# Fitting a nanobody to a universal stress protein

The surface our nanobody covers, on a universal stress protein from Bacillaceae, is a largely hydrophobic stretch of strand flanked by helices and loops that mix nonpolar and charged side chains.

The target sequence: MYNKILLAVDGSQNSKLALKHAVQLAEGNKDATVELIYVVNLNEMKITALQTLNQQDLNHTLEEKKEELDRLIKDSGIAYKVTILLGDAGPSIVDYANKNDFDVIVMGKRGLNPMQAFVLGSVSHQVIQRANCPVLIVK

The starting nanobody: QLQLVESGGGLVQAGGSLRLSCTASGSTYSMGWFRQGPGKEREFVAYIVISTGSTYYADSVKGRFTISRDNAKNTLYLQMNSLKSEDTAVYYCAAKSSYDWLTNSVWGKGTRVTVSS

Here is the predicted structure of the unmutated complex.
Amino acid sequence: MYNKILLAVDGSQNSKLALKHAVQLAEGNKDATVELIYVVNLNEMKITALQTLNQQDLNHTLEEKKEELDRLIKDSGIAYKVTILLGDAGPSIVDYANKNDFDVIVMGKRGLNPMQAFVLGSVSHQVIQRANCPVLIVK
Amino acid sequence: QLQLVESGGGLVQAGGSLRLSCTASGSTYSMGWFRQGPGKEREFVAYIVISTGSTYYADSVKGRFTISRDNAKNTLYLQMNSLKSEDTAVYYCAAKSSYDWLTNSVWGKGTRVTVSS
């Protein structure tokens, strides 16, 4: 039985499918929680807030993202938390999951260009190789 | 309760170098440098996620500044090379004691850097 479920999202359609499965894993378990994480990489996001990087503007941009993610899961009836991490997606997910004692990681398969995933390595591949807990990849 | 103490600021000629230090009194998950120039808002300079080693730099300092950390001393560094008059500012160390980026940072009191032309 999974009590502490980590759901890693990237905002894609695959993330919505991963959310559905994470909620299904938690159903019928009143002690289950789903922690939804989104990893921000300041070098890759080209966020307008980087150019003005005062803390208020950056926080506002990321709080809007957190609210968007909150709306995806709030009606599920499952206890949940949404957390914004800074870093590279694969290493950040692995580090967070291994240090916070999650029972399972749920994530979507990267639905982007397979050639780029091959050359750059996929986030899911990195997580599968290095996570200490079970990993559920949703297609 | 987490406290940050900066040091290493001073007066330096344009083109010169300076190294800032920031010692933390407790555990940190990420740390960085921000600066506030005369009449300006505080702006991002460089940041490091300690557990993964990922680093980030403002475009204005890329190639000139290097952020690093000595884990044994619990000390963050900023190596500043090829300094320009535009780099004149009070430099602040900031840290987060949580993975959650949206929690409030703890700030040091700052160290002044003045770059003379």
């Amino acid at each position: 039985m999974y009590n502490k479920i980590l759901l890693a999202v990237d905002g894609s359609q695959n993330s919505k499918l991963a959310l559905k499965h994470a909620v299904q894993l938690a159903e019928g378990n009143k002690d289950a929680t789903v922690e939804l994480i989104y990893v921000v990489n300041l070098n890759e996001m080209k966020i307008t807030a980087l150019q003005t990087l005062n803390q208020q503007d950056l926080n506002h941009t990321l709080e809007e993202k957190k609210e968007e993610l909150d709306r995806l899961i709030k009606d599920s009836g499952i206890a949940y938390k949404v957390t914004i991490l800074l870093g590279d997606a694969g290493p950040s997910i692995v580090d967070y999951a291994n240090k916070n004692d999650f029972d399972v990681i749920v994530m979507g398969k990267r639905g982007l260009n397979p050639m780029q995933a091959f050359v750059l390595g996929s986030v899911s591949h990195q997580v599968i190789q290095r996570a200490n807990c079970p990993v559920l990849i949703v297609k | 309760q987490l406290q940050l103490v900066e040091s290493g600021g001073g007066l330096v000629q344009a083109g010169g170098s300076l190294r800032l230090s920031c010692t933390a009194s407790g555990s940190t998950y990420s740390m960085g440098w921000f600066r506030q120039g005369p009449g300006k808002e505080r702006e991002f300079v460089a940041y490091i996620v300690i557990s993964t080693g990922s680093t980030y730099y403002a475009d204005s300092v890329k190639g000139r500044f290097t952020i690093s950390r000595d884990n044994a001393k619990n000390t963050l560094y900023l190596q500043m090379n090829s300094l320009k008059s535009e780099d004149t500012a009070v430099y602040y160390c900031a840290a987060k004691s949580s993975y959650d980026w949206l929690t409030n940072s703890v700030w040091g009191k700052g160290t002044r850097v003045t770059v003379s032309s």

Numbering runs sequentially along each chain, without an antibody scheme. Nothing here is measured: structures and binding effects alike are computed predictions. Each step mutates the baseline, the best nanobody so far.

## 1. Thr52Val/Trp101Phe

Binder Thr52 rests on target Pro91 and Asp95, while Trp101 lies against target Leu58, Leu62, Ile84 and Leu86. If we dropped Thr52Val/Trp101Phe, would we miss a better binder?

Yes: predicted binding improves, and this becomes the baseline. Both replacements keep those contacts, and the backbone hydrogen bond to target Ile84 survives, though binder Phe44 leaves target Leu53. Valine may suit the nonpolar proline ring better, but neither mutation can claim the credit alone.

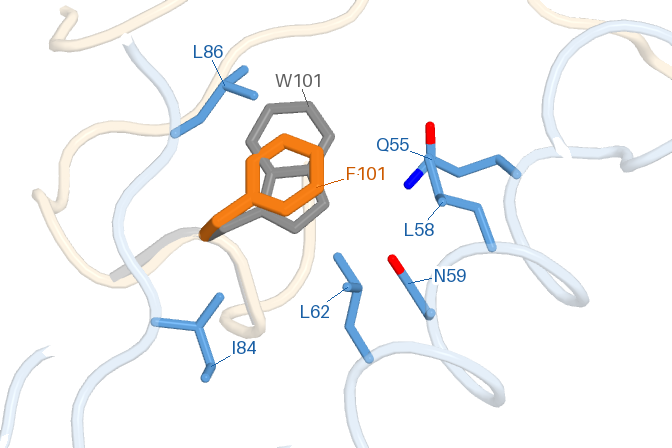
Trp101Phe beside target Leu58, Leu62, Ile84 and Leu86, with the old side chain gray, the new one orange and target residues blue. Each close-up shows one of several predicted models, with close polar atoms joined by dashes; the text counts only contacts that most of the models share.

## 2. Tyr29Gln/Leu102Tyr

Consider Tyr29Gln/Leu102Tyr. Binder Tyr29 grazes target Asp95, and Leu102 nestles among target Asn59, Leu62, Glu63, Lys66 and Ile84. Does binding rise, fall or hold?

It is predicted to fall sharply. The nanobody cannot be placed reliably, so we have no new contacts to read. Perhaps tyrosine is too bulky for leucine's niche.

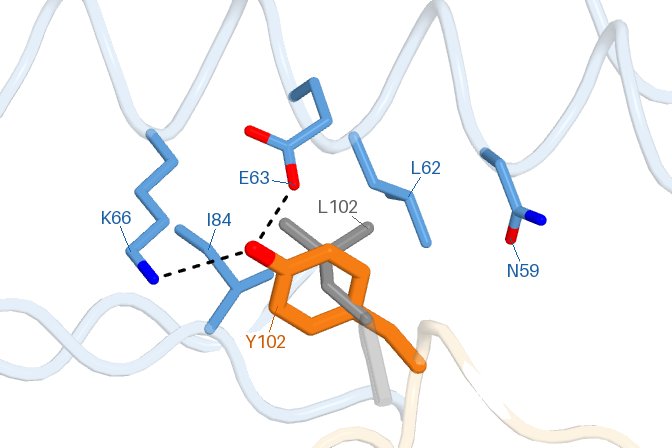
Leu102Tyr among target Asn59, Leu62, Glu63, Lys66 and Ile84.

## 3. Ser51Asn/Leu102Arg

Binder Ser51 hydrogen-bonds to target Asp95, and Leu102 occupies that same niche. What should we expect from Ser51Asn/Leu102Arg?

Much weaker predicted binding. Binder Asn51 loses the hydrogen bond, Arg102 sits near the positive target Lys66, and the nanobody shifts, pulling its Tyr56 off target Leu86. Charge repulsion and the lost bond may both contribute.

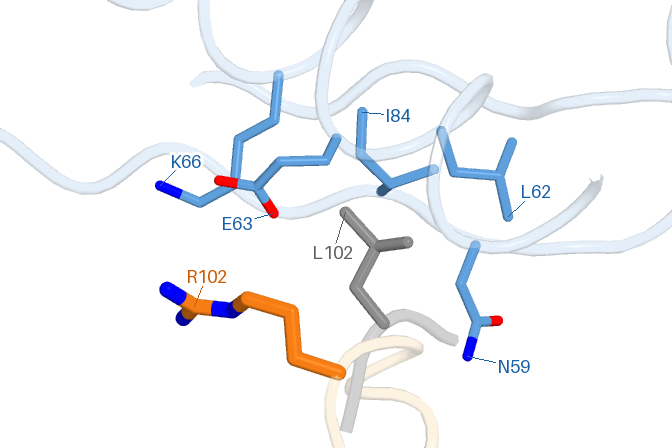
Leu102Arg near target Leu62, Glu63 and Lys66.

## 4. Val52Ser/Asp100Val

Binder Val52 covers target Pro91 and Asp95, and Asp100 leans on target Thr83. Would skipping Val52Ser/Asp100Val cost us an improvement?

No, computed binding is far worse, with no dependable binding position. Serine plausibly offers the proline too little nonpolar surface, although removing the charge at binder position 100 could also matter.

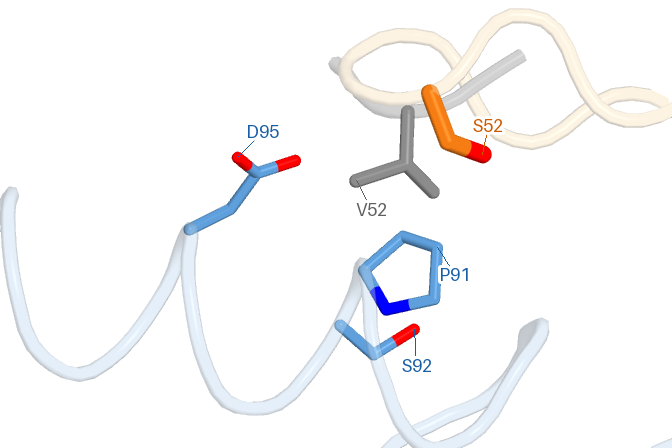
Val52Ser facing target Pro91, Ser92 and Asp95.

## 5. Tyr99Val/Leu102Arg

Take Tyr99Val/Leu102Arg. Binder Tyr99 hydrogen-bonds to target Asp95 and touches target Tyr96, while Leu102 sits between helix and strand. Is binding raised, lowered or preserved?

Greatly lowered, in the prediction. Binder Val99 touches target Leu85 instead, and Arg102 again approaches target Lys66. The nanobody moves, and its Tyr47 and Tyr56 both leave target Leu86, suggesting that the disturbance spreads well beyond the mutated loop.

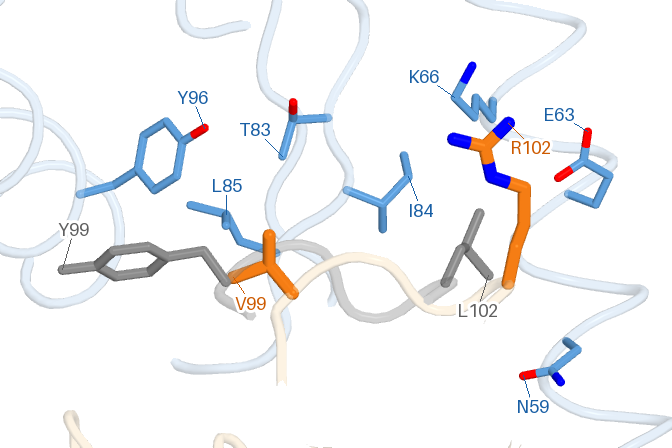
Tyr99Val/Leu102Arg with target Glu63, Lys66, Leu85 and Tyr96.

## 6. Val52Tyr/Asp100Ile

Return to binder Val52, on target Pro91 and Asp95, and binder Asp100, on target Thr83. How should Val52Tyr/Asp100Ile compare with the baseline?

We expect severely impaired binding, and no trustworthy arrangement emerges. An aromatic ring may crowd the target helix, but the binder also loses its aspartate again.

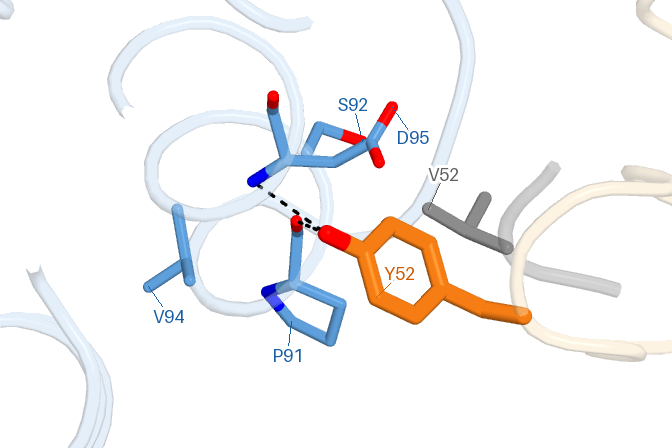
Val52Tyr against target Pro91, Ser92, Val94 and Asp95.

## 7. Tyr29Arg/Ser51Lys/Tyr56Arg

Binder Tyr29 brushes target Asp95, and Ser51 bonds to it. Binder Tyr56 spreads across target Asn41, Leu42, Asn43, Leu86 and Gly87. Would we regret discarding Tyr29Arg/Ser51Lys/Tyr56Arg?

No, predicted binding declines steeply, leaving the placement uncertain. Positive charges look attractive near target Asp88 and Asp95, but probably cannot replace a broad aromatic contact and a short hydrogen bond.

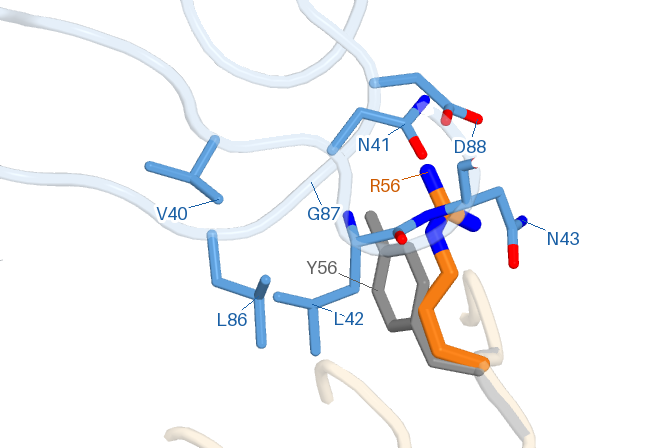
Tyr56Arg, laid onto the earlier design's pose, with target Asn41, Leu42, Asn43, Leu86 and Gly87.

## 8. Tyr99Leu/Asp100Glu

Consider Tyr99Leu/Asp100Glu, where binder Tyr99 meets target Asp95 and Tyr96, and Asp100 meets target Thr83. Which way does binding move, if at all?

Down, by the computation. Binder Leu99 keeps target Tyr96 but loses the hydrogen bond. Binder Glu100 keeps target Thr83 and forms a salt bridge with target Lys81, yet also nears the negative target Glu35. The costs seem to outweigh the bridge.

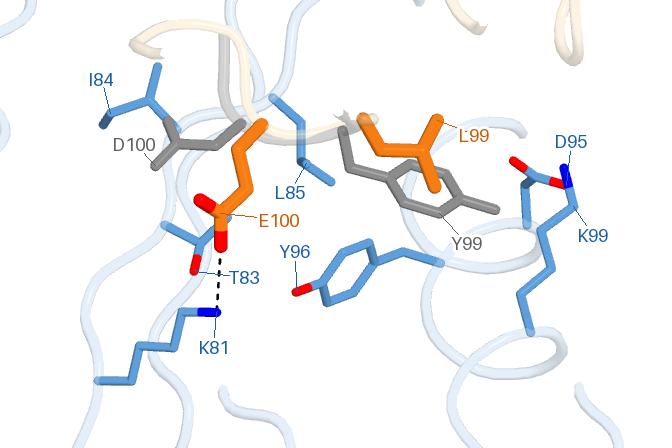
Tyr99Leu/Asp100Glu with target Lys81, Thr83, Asp95 and Tyr96.

## 9. Ser54Asn/Phe101Trp

Binder Ser54 skims target Gly87 and Asp88, while Phe101 lies on the target's three leucines and Ile84. What is the likely result of Ser54Asn/Phe101Trp?

Predicted binding is comparable, so the baseline stays. Binder Asn54 gains hydrogen bonds to target Asp88, and Trp101 bonds to target Asn59. Such bonds may only repay the cost of stripping water from their partners.

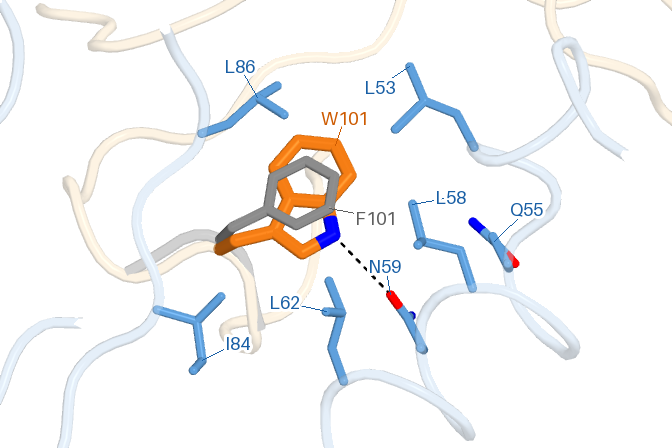
Phe101Trp among target Leu58, Asn59, Leu62, Ile84 and Leu86.

## 10. Ser51Lys/Val52Trp/Tyr99Asp

Binder Ser51, Val52 and Tyr99 all touch target Asp95. If we set Ser51Lys/Val52Trp/Tyr99Asp aside, do we lose a better binder?

No, modelled binding is far weaker, and no reliable complex results. Added bulk and a negative charge near target Asp95 are both plausible causes, which this step cannot separate.

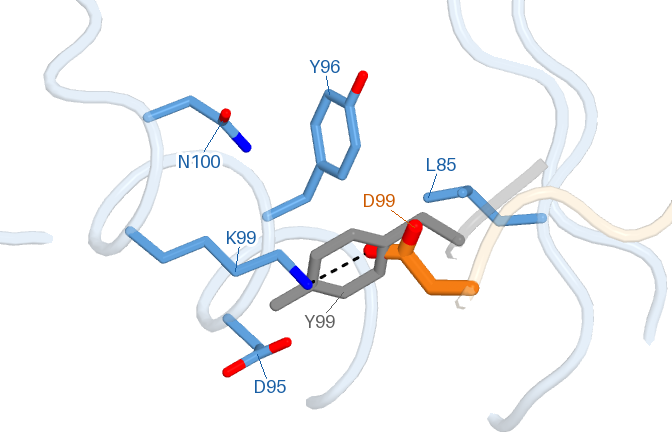
Tyr99Asp near target Asp95, Tyr96 and Lys99.

## 11. Tyr47Ile/Val49Ile

Binder Tyr47 and Val49 both press on target Leu86. Where should Tyr47Ile/Val49Ile land relative to the baseline?

Below it in predicted binding. Both isoleucines still reach Leu86, but binder Tyr56 loses it, and binder Phe101 stops packing against target Ile84. Reshaping this cluster may unsettle its neighbours, despite a new salt bridge from binder Asp100 to target Lys66.

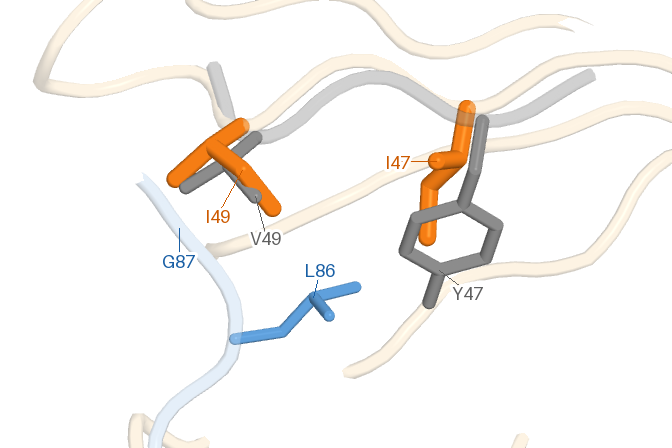
Tyr47Ile/Val49Ile beside target Leu86 and Gly87.

## 12. Val52Ile/Thr55Ile/Thr103Ser

Now take Val52Ile/Thr55Ile/Thr103Ser. Binder Val52 sits on target Pro91 and Asp95, Thr55 just reaches target Asn43, and Thr103 has no consistent partner. Does binding rise, fall or hold?

It is predicted to rise, giving a new baseline. Binder Ile52 adds target Ser92 to its contacts, while Ile55 and Ser103 gain nothing. Isoleucine's extra carbon is the most visible explanation, though it is not tested alone.

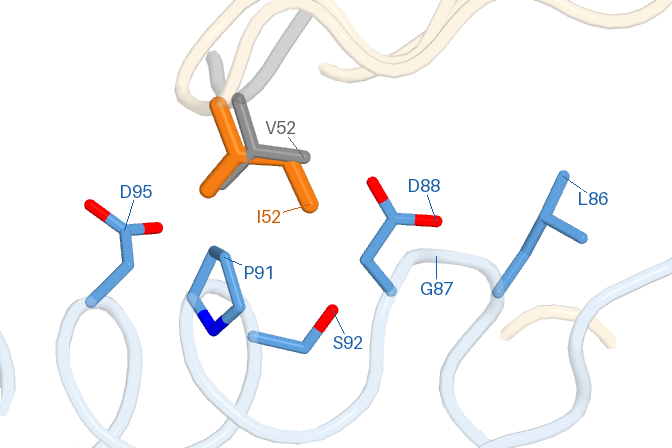
Val52Ile against target Pro91, Ser92 and Asp95.

## 13. Val49Lys/Tyr99Glu/Leu102Val

In this baseline, binder Val49 touches target Leu86, Tyr99 touches target Leu85 and Tyr96, and Leu102 remains in its niche. Would dropping Val49Lys/Tyr99Glu/Leu102Val mean missing a gain?

No, expected binding is far poorer. Although binder Lys49 bonds to the backbone of target Leu86, Glu99 sits near the like-charged target Asp95, and Val102 no longer reaches target Lys66. Repulsion and thinner packing probably dominate.

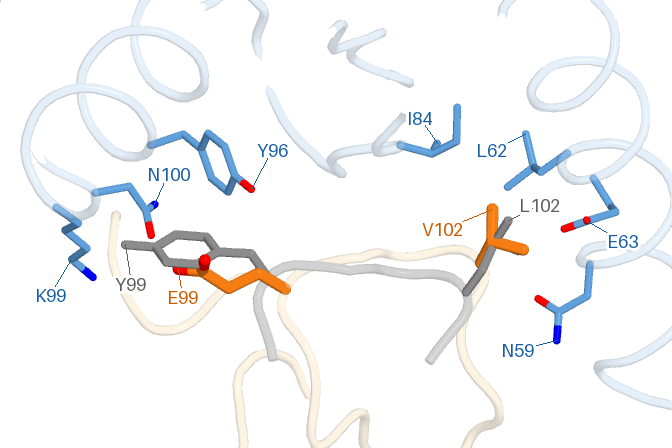
Tyr99Glu/Leu102Val with target Leu62, Glu63, Ile84 and Tyr96.

## 14. Val49Tyr/Ile52Met

Binder Val49 contacts target Leu86, and Ile52 spans target Pro91, Ser92 and Asp95. What would you forecast for Val49Tyr/Ile52Met?

A large loss of predicted binding, with no convincing placement. Both mutations replace compact, branched side chains with longer ones, which may not fit.

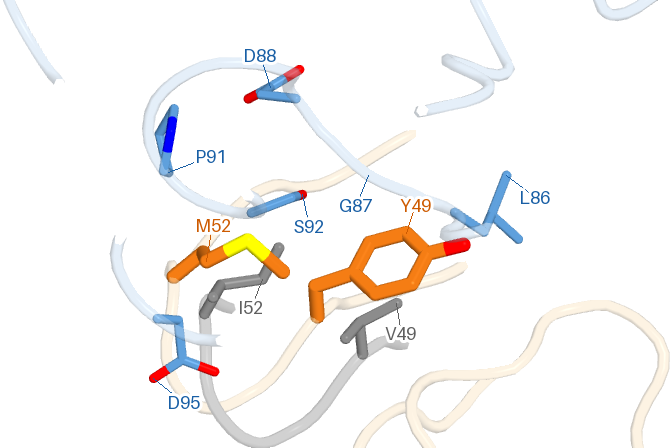
Val49Tyr/Ile52Met with target Leu86, Pro91, Ser92 and Asp95.

## 15. Ser54Thr/Asn104Asp

Consider Ser54Thr/Asn104Asp. Binder Ser54 now hydrogen-bonds to the backbone of target Asp88, while Asn104 makes no lasting contact. Is binding raised, lowered or preserved?

Raised, the prediction says, and both mutations join the baseline. Binder Thr54 rests on target Gly87 and bonds to the Asp88 side chain. Binder Tyr56 gains a hydrogen bond to target Asn41, while Tyr99 leaves target Leu85. Threonine may help by adding a methyl group while keeping a hydroxyl; contacts do not explain any contribution from binder Asp104.

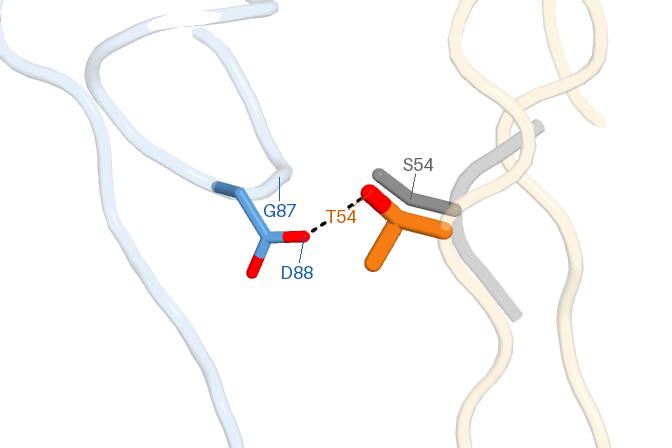
Ser54Thr beside target Gly87 and Asp88.

## 16. Tyr99Val/Leu102Arg

Binder Tyr99 now lies on target Tyr96 and Lys99, and Leu102 has its original partners. On this baseline, would we miss anything by dropping Tyr99Val/Leu102Arg?

No, predicted binding again falls far. Binder Val99 touches target Leu85 and Tyr96, and Arg102 forms a salt bridge with target Glu63 but remains near target Lys66. The bridge apparently cannot make up for the lost packing.

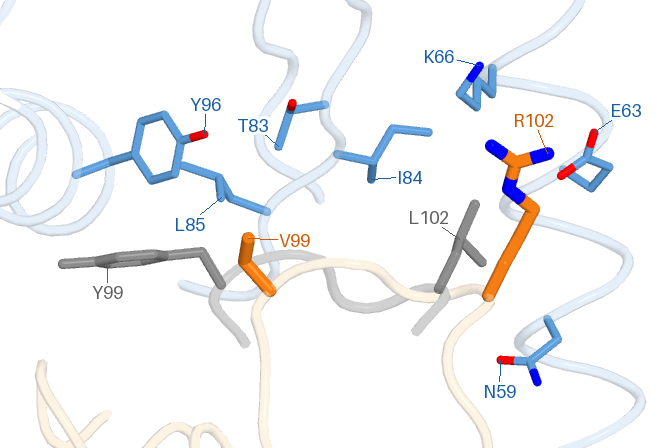
Tyr99Val/Leu102Arg among target Glu63, Lys66, Leu85 and Tyr96.

## What this target wants from a binder

The best design comes from step 15 and is predicted to bind far better than the start. It carries Thr52Ile/Ser54Thr/Thr55Ile/Trp101Phe/Thr103Ser/Asn104Asp.

Its sequence: QLQLVESGGGLVQAGGSLRLSCTASGSTYSMGWFRQGPGKEREFVAYIVISIGTIYYADSVKGRFTISRDNAKNTLYLQMNSLKSEDTAVYYCAAKSSYDFLSDSVWGKGTRVTVSS

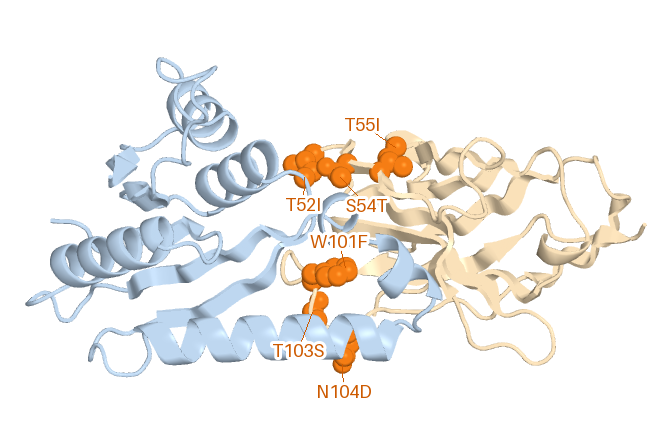
The final complex, target pale blue and binder pale orange, with side chains that differ from the start as orange spheres.

The predictions favor a hydrophobic centre. An aromatic residue at binder position 101 covers target Leu58, Leu62, Ile84 and Leu86 and pairs its backbone with Ile84. Binder Leu102 fills the adjoining niche, while binder Tyr47, Val49 and Tyr56 gather around target Leu86.

Around that centre, they favor a branched, nonpolar side chain at binder position 52, with isoleucine in the best design, against target Pro91. Small hydroxyl residues at 51 and 54 suit target Asp95 and Asp88, tyrosine at 99 suits target Tyr96, and aspartate at 100 stays beside target Thr83.

Because mutations always come in groups here, the warnings are inferences. The predictions argue against arginine at binder position 102, acidic or smaller residues at 99, long side chains at 49 and 51, and tiny, long or aromatic ones at 52. They also discourage trading established packing for a new salt bridge.